# A nanobody against an actinomycete regulator

The target is a transcriptional regulator from Actinomycetes, or possibly one domain of it. The site is a patch of helices and connecting loops, with exposed leucines bordered by polar and charged side chains.

Target sequence: MDAAPTPSLALEDQLCFALHRAARAVTRGYGPLLSRLGLTYPQYLVMLTLWQVEGDASAETDASTPDAGALGVGALRDRLGMDNGTITPLVRRLAGMGLVTRERDVRDERRVLVRLTDEGRALRASARTVPVDALTRIPLDVAERQVLMDQLNRITEAVGAR

Starting nanobody: QGQLVESGGGLVQPGGSLRLSCADAGSLFSISVLAWYRQAPGKERELVARIYPDGLTHYADFVKGRFTISRDNAKSTLYLQMNSLKPEDTAMYYCARLEIVRGEQVTYWGQGTRVTVSA

This is the structural model for those sequences.
């Protein structure tokens, strides 16, 4: 058999729409969880990243680098798959909320470093149930989630860019 | 969602104290982030203090330990104890409930209560 399949223009056959719709449905389910934190989902992702970075720095037992516990805006952008037009307003809003600081890098004044404040650090405890509660809404077991994550990461690597 | 009604404002001398209250008829009080904002004449509305459902608090730098935010979930009431008041604290004070609705931050405001600090 087999001629190559004819490309479909039906909406339900579009992979990009399926990804978009699933992402929207999942993030909509975060609303009640994130209301307790006063954060939008993109703001929550920035905070997750900074909590991880600070945790990793603490585990090293030596903060000899000026960047210990901080992350450049460019690195945030790259980790989150956002552009500058998206990441910069998110960081400014979080700073306005008193959750992070923005400081020029002492080694390169063109770089802006983002660091948690005491309030931003303290908010981590308030957020600890969000990942667990979010997973109860997704009807996939551990193995299915891992397969899906691997597939999504391959798509992102192949078509996404730095 | 619900009404927010502030009270407790008034005229006070420098160095004096006021306690602001905000009654919230909405059912989401106990699970929401709550805040006090203020707006002086000719200025933008600014955060004074924020309190999370688990009791975590944040204060604007200008507060410098003079104000205390608290909540009483049983009475659905938010408070701001203001001590050591200064003329620059003169403003309309608003309580707010902050929620995330359809992925966006939505703020529900009260009508405000006026605080005037003058000799």
């Amino acid at each position: 058999m087999d001629a190559a399949p004819t490309p479909s223009l039906a909406l339900e056959d579009q992979l990009c729409f399926a990804l978009h719709r699933a992402a929207r449905a999942v993030t909509r389910g975060y609303g009640p969880l994130l209301s307790r934190l006063g954060l939008t989902y993109p703001q929550y992702l920035v905070m997750l990243t900074l909590w991880q970075v600070e945790g990793d720095a603490s585990a090293e037992t030596d903060a000899s680098t000026p960047d210990a516990g901080a992350l450049g805006v460019g690195a945030l952008r790259d980790r989150l798959g956002m552009d500058n037009g998206t990441i910069t307003p998110l960081v400014r809003r979080l700073a306005g909320m008193g959750l992070v600081t923005r400081e020029r890098d002492v080694r390169d004044e063109r770089r802006v470093l983002v660091r948690l404040t005491d309030e931003g650090r303290a908010l981590r405890a308030s957020a600890r149930t969000v990942p667990v509660d979010a997973l109860t809404r997704i009807p996939l077991d551990v193995a299915e989630r891992q397969v899906l994550m691997d597939q999504l990461n391959r798509i992102t690597e192949a078509v996404g860019a730095r | 969602q619900g009404q927010l009604v502030e009270s407790g404002g008034g005229l006070v001398q420098p160095g004096g104290s006021l306690r602001l209250s905000c009654a919230d008829a909405g059912s989401l009080f106990s699970i929401s982030v709550l805040a006090w904002y203020r707006q002086a004449p000719g200025k933008e509305r600014e955060l004074v203090a924020r309190i999370y459902p688990d009791g975590l608090t944040h204060y604007a730098d200008f507060v410098k330990g003079r104000f205390t935010i608290s909540r009483d979930n049983a009475k659905s009431t938010l408070y701001l104890q203001m001590n050591s008041l200064k003329p620059e604290d003169t403003a309309m004070y608003y309580c707010a409930r902050l929620e995330i609705v359809r992925g966006e931050q939505v703020t529900y405001w009260g009508q405000g209560t006026r605080v005037t600090v003058s000799a």

Residues are numbered sequentially along each chain, without an antibody numbering scheme. The nanobody uses all three binding loops: CDR1 sits by target L37, CDR2 covers the helix carrying target E119 and L123, and CDR3 meets the stretch from target S35 to T40.

All structures and changes in binding described here are predicted, not measured. Each mutant is made from and compared with the reference, the best design so far, which is initially the starting nanobody.

## CDR1 and its CDR2 neighbours

The first mutant has V to W at position 33 and H to K at position 58. Binder V33 rests against target L37, while binder H58 hydrogen-bonds to target E119. The pair is predicted to weaken binding greatly, and is dropped. No reliable complex emerges, so the new contacts are unknown. Tryptophan may be too bulky here, but its effect cannot be separated from the lysine's.

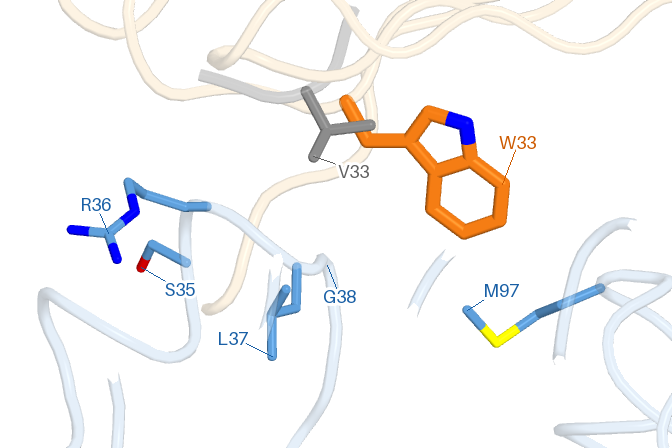
V to W at position 33, with the old side chain gray, the new one orange, and target residues including R36, L37 and G38 blue. The close-ups each come from a single predicted structure, whose polar contacts are dashed; some don't hold up in repeat predictions, and the text doesn't count them.

Next comes I to P at position 31, where the binder's isoleucine only grazes target R36. The replacement appears to improve predicted binding, and this mutant becomes the reference. The proline brushes target S35 and R36, and binder I100 gains contact with target G31. With so little direct contact, the benefit may come from a change in how the loops sit.

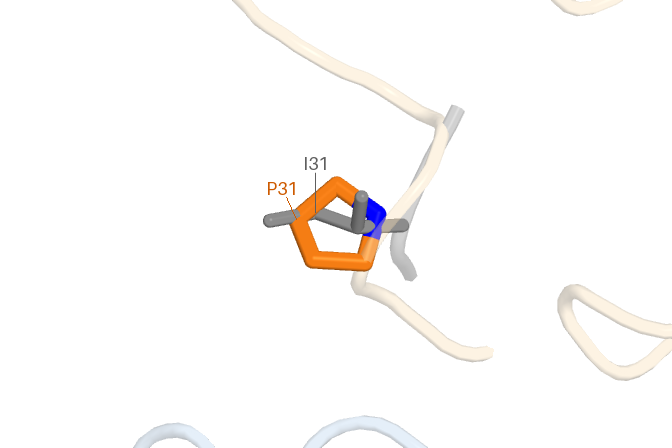
I to P at position 31, with no target residue near enough to draw.

S to Y at position 32 is paired with R to K at position 50. Binder S32 skims target S35, while binder R50 forms a salt bridge with target E119 and a hydrogen bond to the backbone of target M97. As a result of these replacements, much predicted affinity is lost, and the reference stands. The mutant's placement is uncertain. Lysine keeps the charge but may not reach both partners as arginine does, and the tyrosine could also interfere.

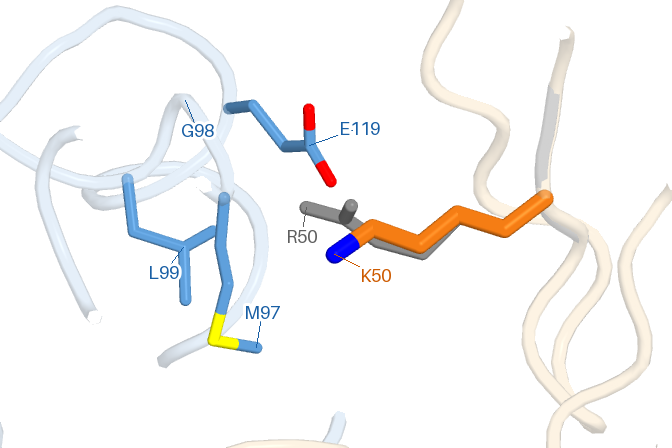
R to K at position 50, overlaid on the reference pose near target M97 and E119.

## CDR2 against the E119 helix

This mutant combines P to G at position 31, R to H at position 50, Y to V at position 52 and D to E at position 54. Binder P31 is peripheral, and R50 supplies the salt bridge. Binder Y52 lies against target L37 and L123 and hydrogen-bonds to E119, while binder D54 hydrogen-bonds to target S126. The predicted consequence is that binding worsens sharply, so none is kept. No dependable structure results. Several interactions are probably disturbed at once, and no single replacement can be blamed.

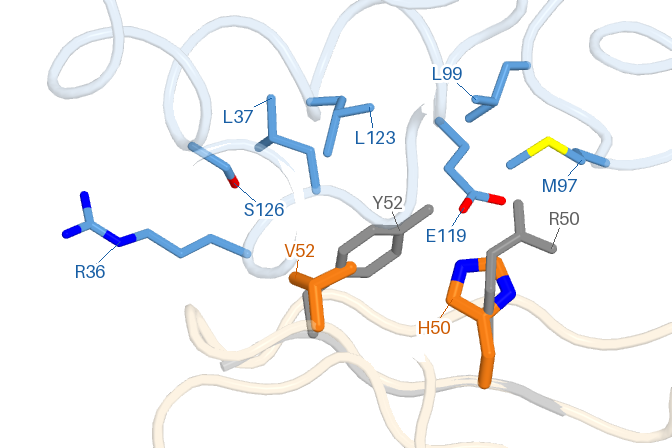
Y to V at position 52 and R to H at position 50, overlaid on the reference pose near target L37, E119 and L123.

L to E at position 56 alters a binder side chain that nestles against target A122 and L123. It greatly weakens modelled binding and is discarded. Although the new contacts cannot be established, the chemistry suggests a reason: a carboxylate is costly to bury against nonpolar groups, and nearby target E119 would repel it.

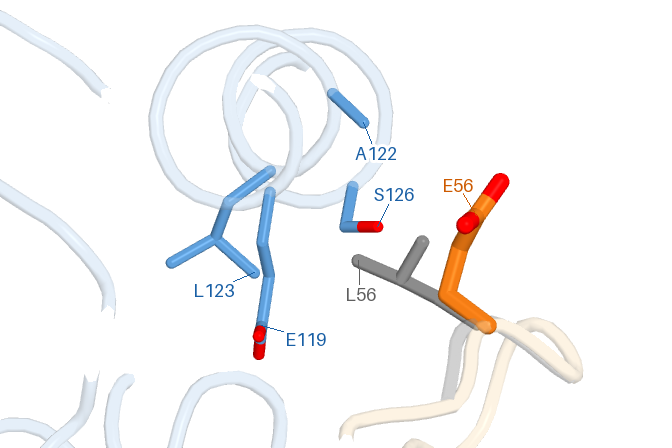
L to E at position 56, overlaid on the reference pose beside target E119, A122 and L123.

## CDR3 along the target loop

Here V to A at position 33 and R to Y at position 50 accompany I to M at position 100 and Q to F at position 105. Binder V33 contacts target L37 and the S35 backbone, and binder R50 holds target M97 and E119. Binder I100 lies among target G31, L34, L39 and T40, with a backbone hydrogen bond to S35, while binder Q105 brushes target G38 and T40. The combination appears to impair predicted binding severely and is set aside. It has no trustworthy pose, and losing the salt bridge is only one plausible cause.

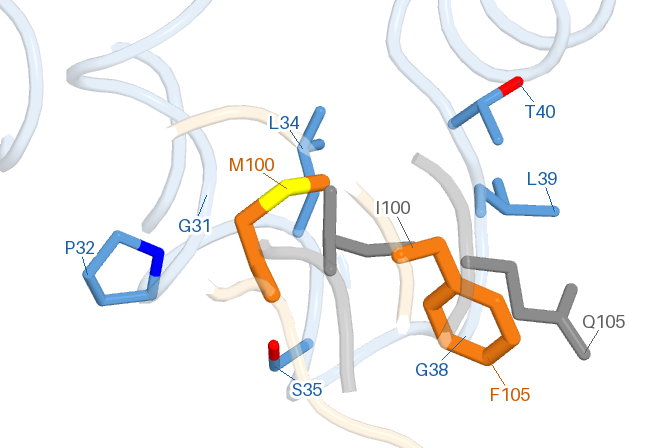
I to M at position 100 and Q to F at position 105, overlaid on the reference pose near target S35, L39 and T40.

Another mutant carries P to L at position 53, L to I at position 98, I to V at position 100 and R to Y at position 102. Binder P53 leans on target R36, binder L98 grazes target S35, and binder I100 covers target L39 and T40. Binder R102 has no steady partner. With these replacements, computed affinity falls steeply, and the reference remains. The bound arrangement is unresolved. Removing the proline might loosen CDR2, but the CDR3 replacements may contribute too.

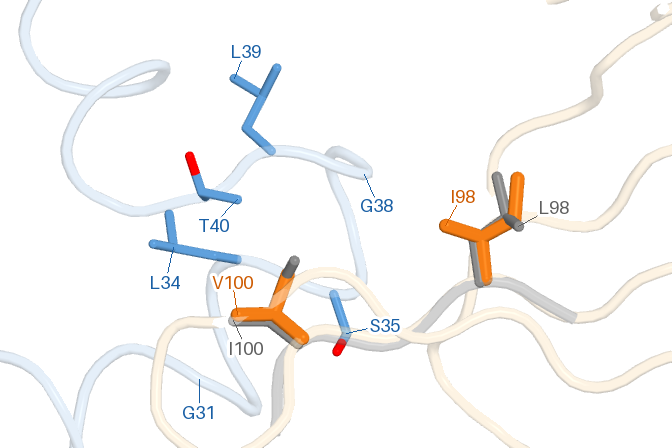
I to V at position 100 and L to I at position 98, near target S35, G38, L39 and T40.

I to L at position 100 comes with Q to L at position 105. The isoleucine fits against target L39 and T40, whereas the glutamine only skirts target G38 and T40. In the prediction, binding worsens greatly, so neither replacement stays. No clear pose is available to explain this. Leucine's different branching may fit poorly at 100, or position 105 may need a polar group.

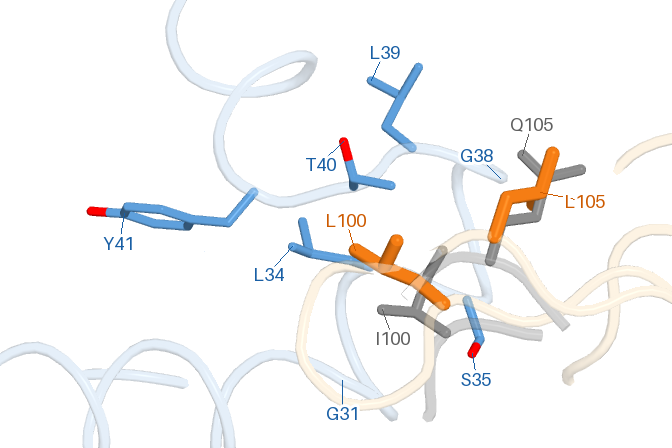
I to L at position 100 and Q to L at position 105, overlaid on the reference pose near target G38, L39 and T40.

## The rim and centre of the site

The next replacements are P to T at position 31 and H to F at position 58. Binder P31 lightly touches target S35 and R36, and binder H58 both rests on and hydrogen-bonds to target E119. Together they strengthen predicted binding, and both enter the reference. Binder T31 keeps the light contacts, while F58 lies against target E119 without the hydrogen bond. Binder I100 trades target G31 and L34 for G38, and binder Q105 gains contact with target T40 and a hydrogen bond to the G38 backbone. This shift in CDR3 may explain the gain, though neither replacement can be credited alone.

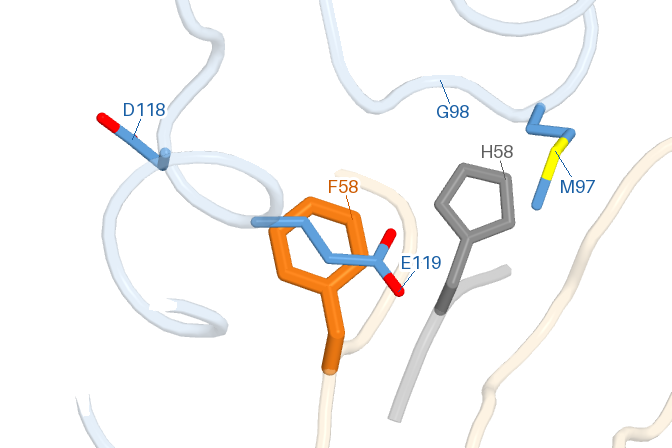
H to F at position 58, near target M97, D118 and E119.

T to I at position 31 changes the binder residue that skims target S35 and R36. It appears to have essentially no effect on predicted binding, so threonine stays. Isoleucine makes the same glancing contacts. The earlier advantage of proline over isoleucine may therefore reflect backbone shape more than side-chain fit.

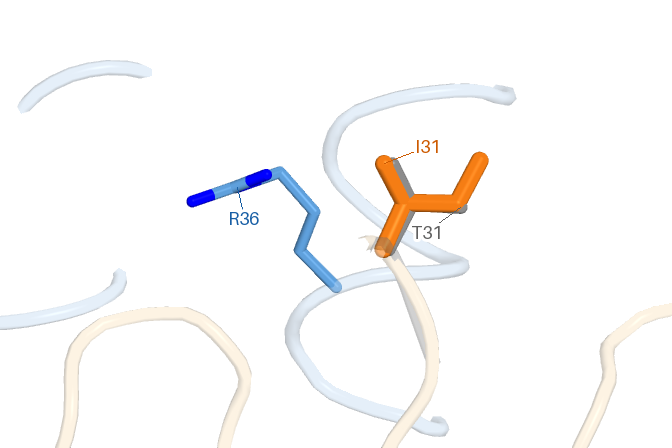
T to I at position 31, beside target R36.

Y to W at position 52 replaces the binder ring that spans target L37 and L123 and hydrogen-bonds to E119. As a result, a great deal of predicted affinity is lost, and tyrosine is retained. Tryptophan still meets both leucines, adds target L99 and hydrogen-bonds to the L37 backbone. However, the bond to target E119 disappears, along with binder R50's salt bridge and binder Q105's hold on target G38 and T40. Extra nonpolar contact apparently cannot repay the disruption of these interactions.

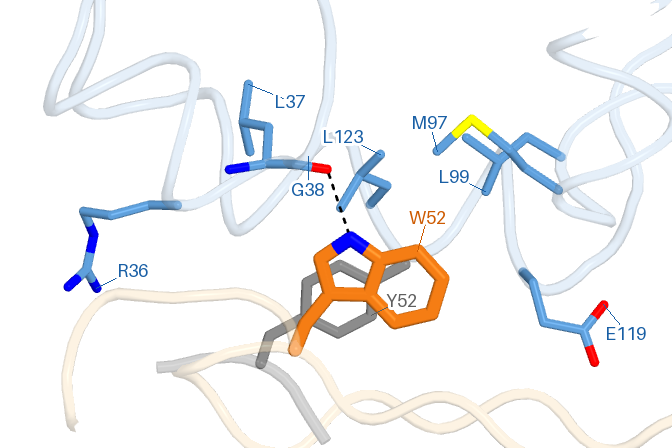
Y to W at position 52, among target L37, L99, E119 and L123.

## CDR3 and CDR1 around target G38

Q to N at position 105 shortens a binder side chain that lies against target T40 and hydrogen-bonds to target Q43, R93 and the G38 backbone. The computed consequence is that binding improves, and asparagine joins the reference. It keeps those hydrogen bonds and now rests against target R93 instead of T40, while binder L98 loses contact with target G38. A shorter amide may make the same bonds with less flexibility to give up.

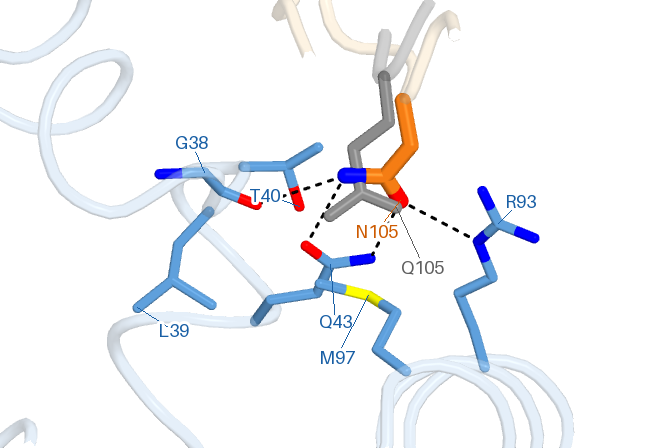
Q to N at position 105, near target G38, Q43 and R93.

F to H at position 58 is combined with I to V at position 100. Binder F58 lies against target E119, and binder I100 against target S35, G38, L39 and T40. The pair leaves predicted binding about unchanged, and the reference stays. Histidine keeps the contact with target E119, and valine gives up only target S35. Unless opposing effects cancel, both positions seem to tolerate these alternatives.

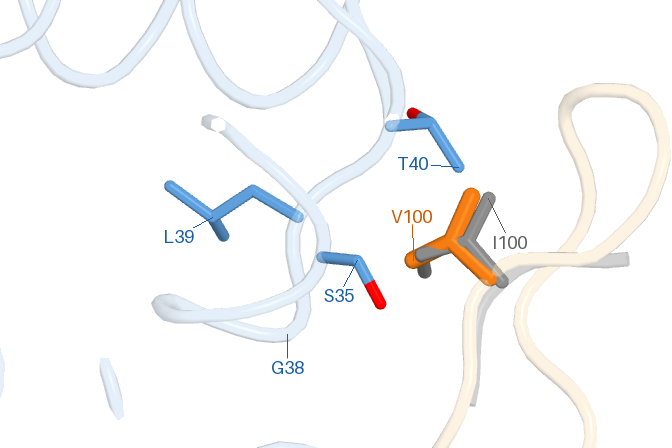
I to V at position 100, beside target S35, G38, L39 and T40.

The same two replacements now come with V to P at position 33 and L to H at position 98. Binder V33 contacts target L37, while binder L98 has no lasting partner. This set appears to improve modelled binding, and all four pass into the reference. Binder P33 spreads across target R36, L37 and G38, binder H58 and V100 behave as in the previous mutant, and H98 makes no steady contact. Binder N105 also reaches target M97, and binder Y52 loses its packing against target E119 but keeps the hydrogen bond. Proline's broader fit is a plausible explanation, although no mutant isolates it.

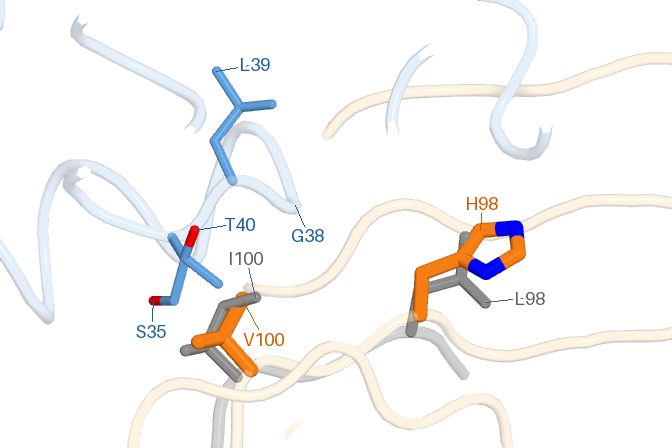
I to V at position 100 and L to H at position 98, near target S35, G38, L39 and T40.

The following mutant has T to I at position 31, S to N at position 32, H to E at position 98 and R to G at position 102. Binder T31 brushes target S35 and R36, and the other three lack steady contacts. As a result of these replacements, predicted affinity is lost, and none is adopted. Binder I31 keeps the light contacts, N32 grazes target S35, and binder E98 and G102 remain unengaged. Binder P33 loses target L37, suggesting an indirect effect on loop position.

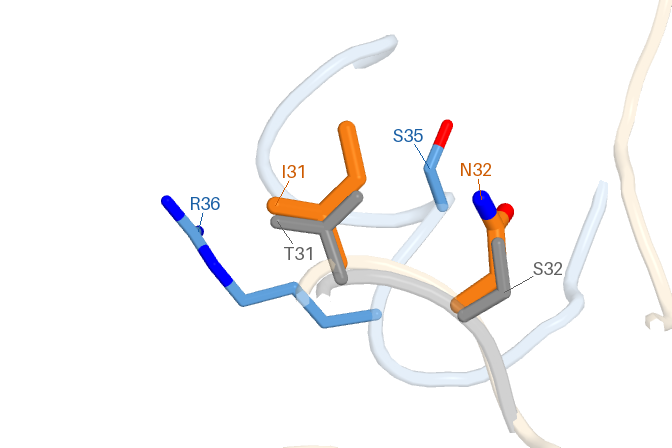
T to I at position 31 and S to N at position 32, beside target S35 and R36.

P to Q at position 33 replaces the binder ring lying across target R36, L37 and G38. Here the prediction is that binding worsens greatly, so proline remains. Glutamine only grazes target L37 and G38, and binder N105 no longer rests against target R93. A long polar side chain probably cannot reproduce the close fit of a compact nonpolar one.

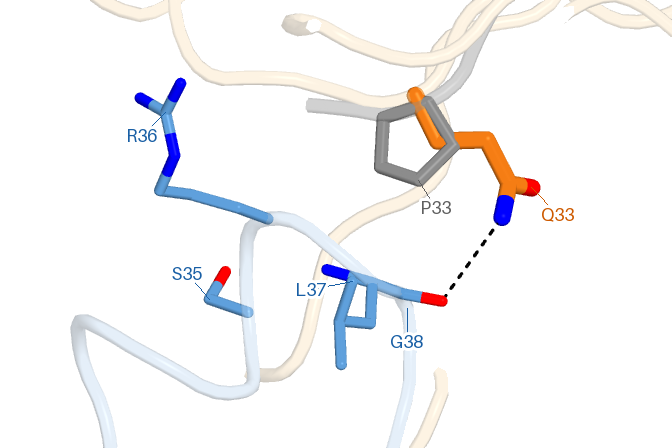
P to Q at position 33, near target R36, L37 and G38.

## The interface as a whole

The best design carries I to T at position 31, V to P at position 33, L to H at position 98, I to V at position 100 and Q to N at position 105. It is predicted to bind far better than the starting nanobody, with a confidently modelled interface.

Final sequence: QGQLVESGGGLVQPGGSLRLSCADAGSLFSTSPLAWYRQAPGKERELVARIYPDGLTHYADFVKGRFTISRDNAKSTLYLQMNSLKPEDTAMYYCARHEVVRGENVTYWGQGTRVTVSA

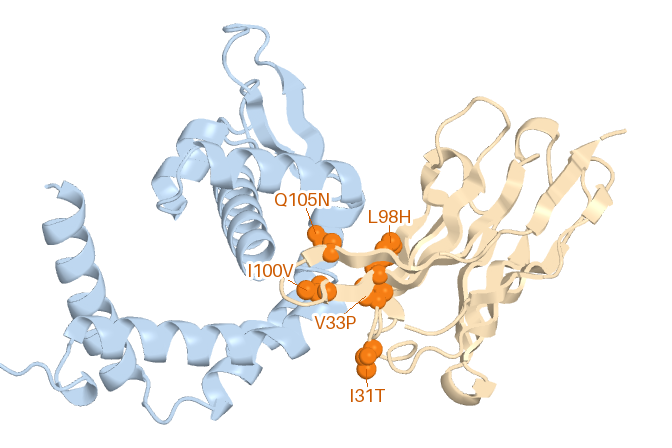
The whole final complex, with the target pale blue, the binder pale orange and side chains that differ from the start as orange spheres.

The predictions favor nonpolar cover for the target's leucines, surrounded by well-placed polar groups. In CDR2, that means tyrosine at 52 to join target L37, L123 and E119, and leucine at 56 against target A122 and L123. Every reference also keeps binder R50 for target E119, binder P53 for target R36 and binder D54 for target S126, though none is tested alone.

Around target G38, the predictions favor a compact nonpolar binder residue such as proline at 33, isoleucine or valine at 100, and asparagine at 105 to hydrogen-bond with target Q43, R93 and the G38 backbone. Binder position 31 allows some variety, and 58 accepts histidine or phenylalanine. The predictions argue against a negative charge at 56, tryptophan at 52 and a long polar side chain at 33. They also suggest care with loop residues that hardly meet the target, since replacing them may shift the ones that do.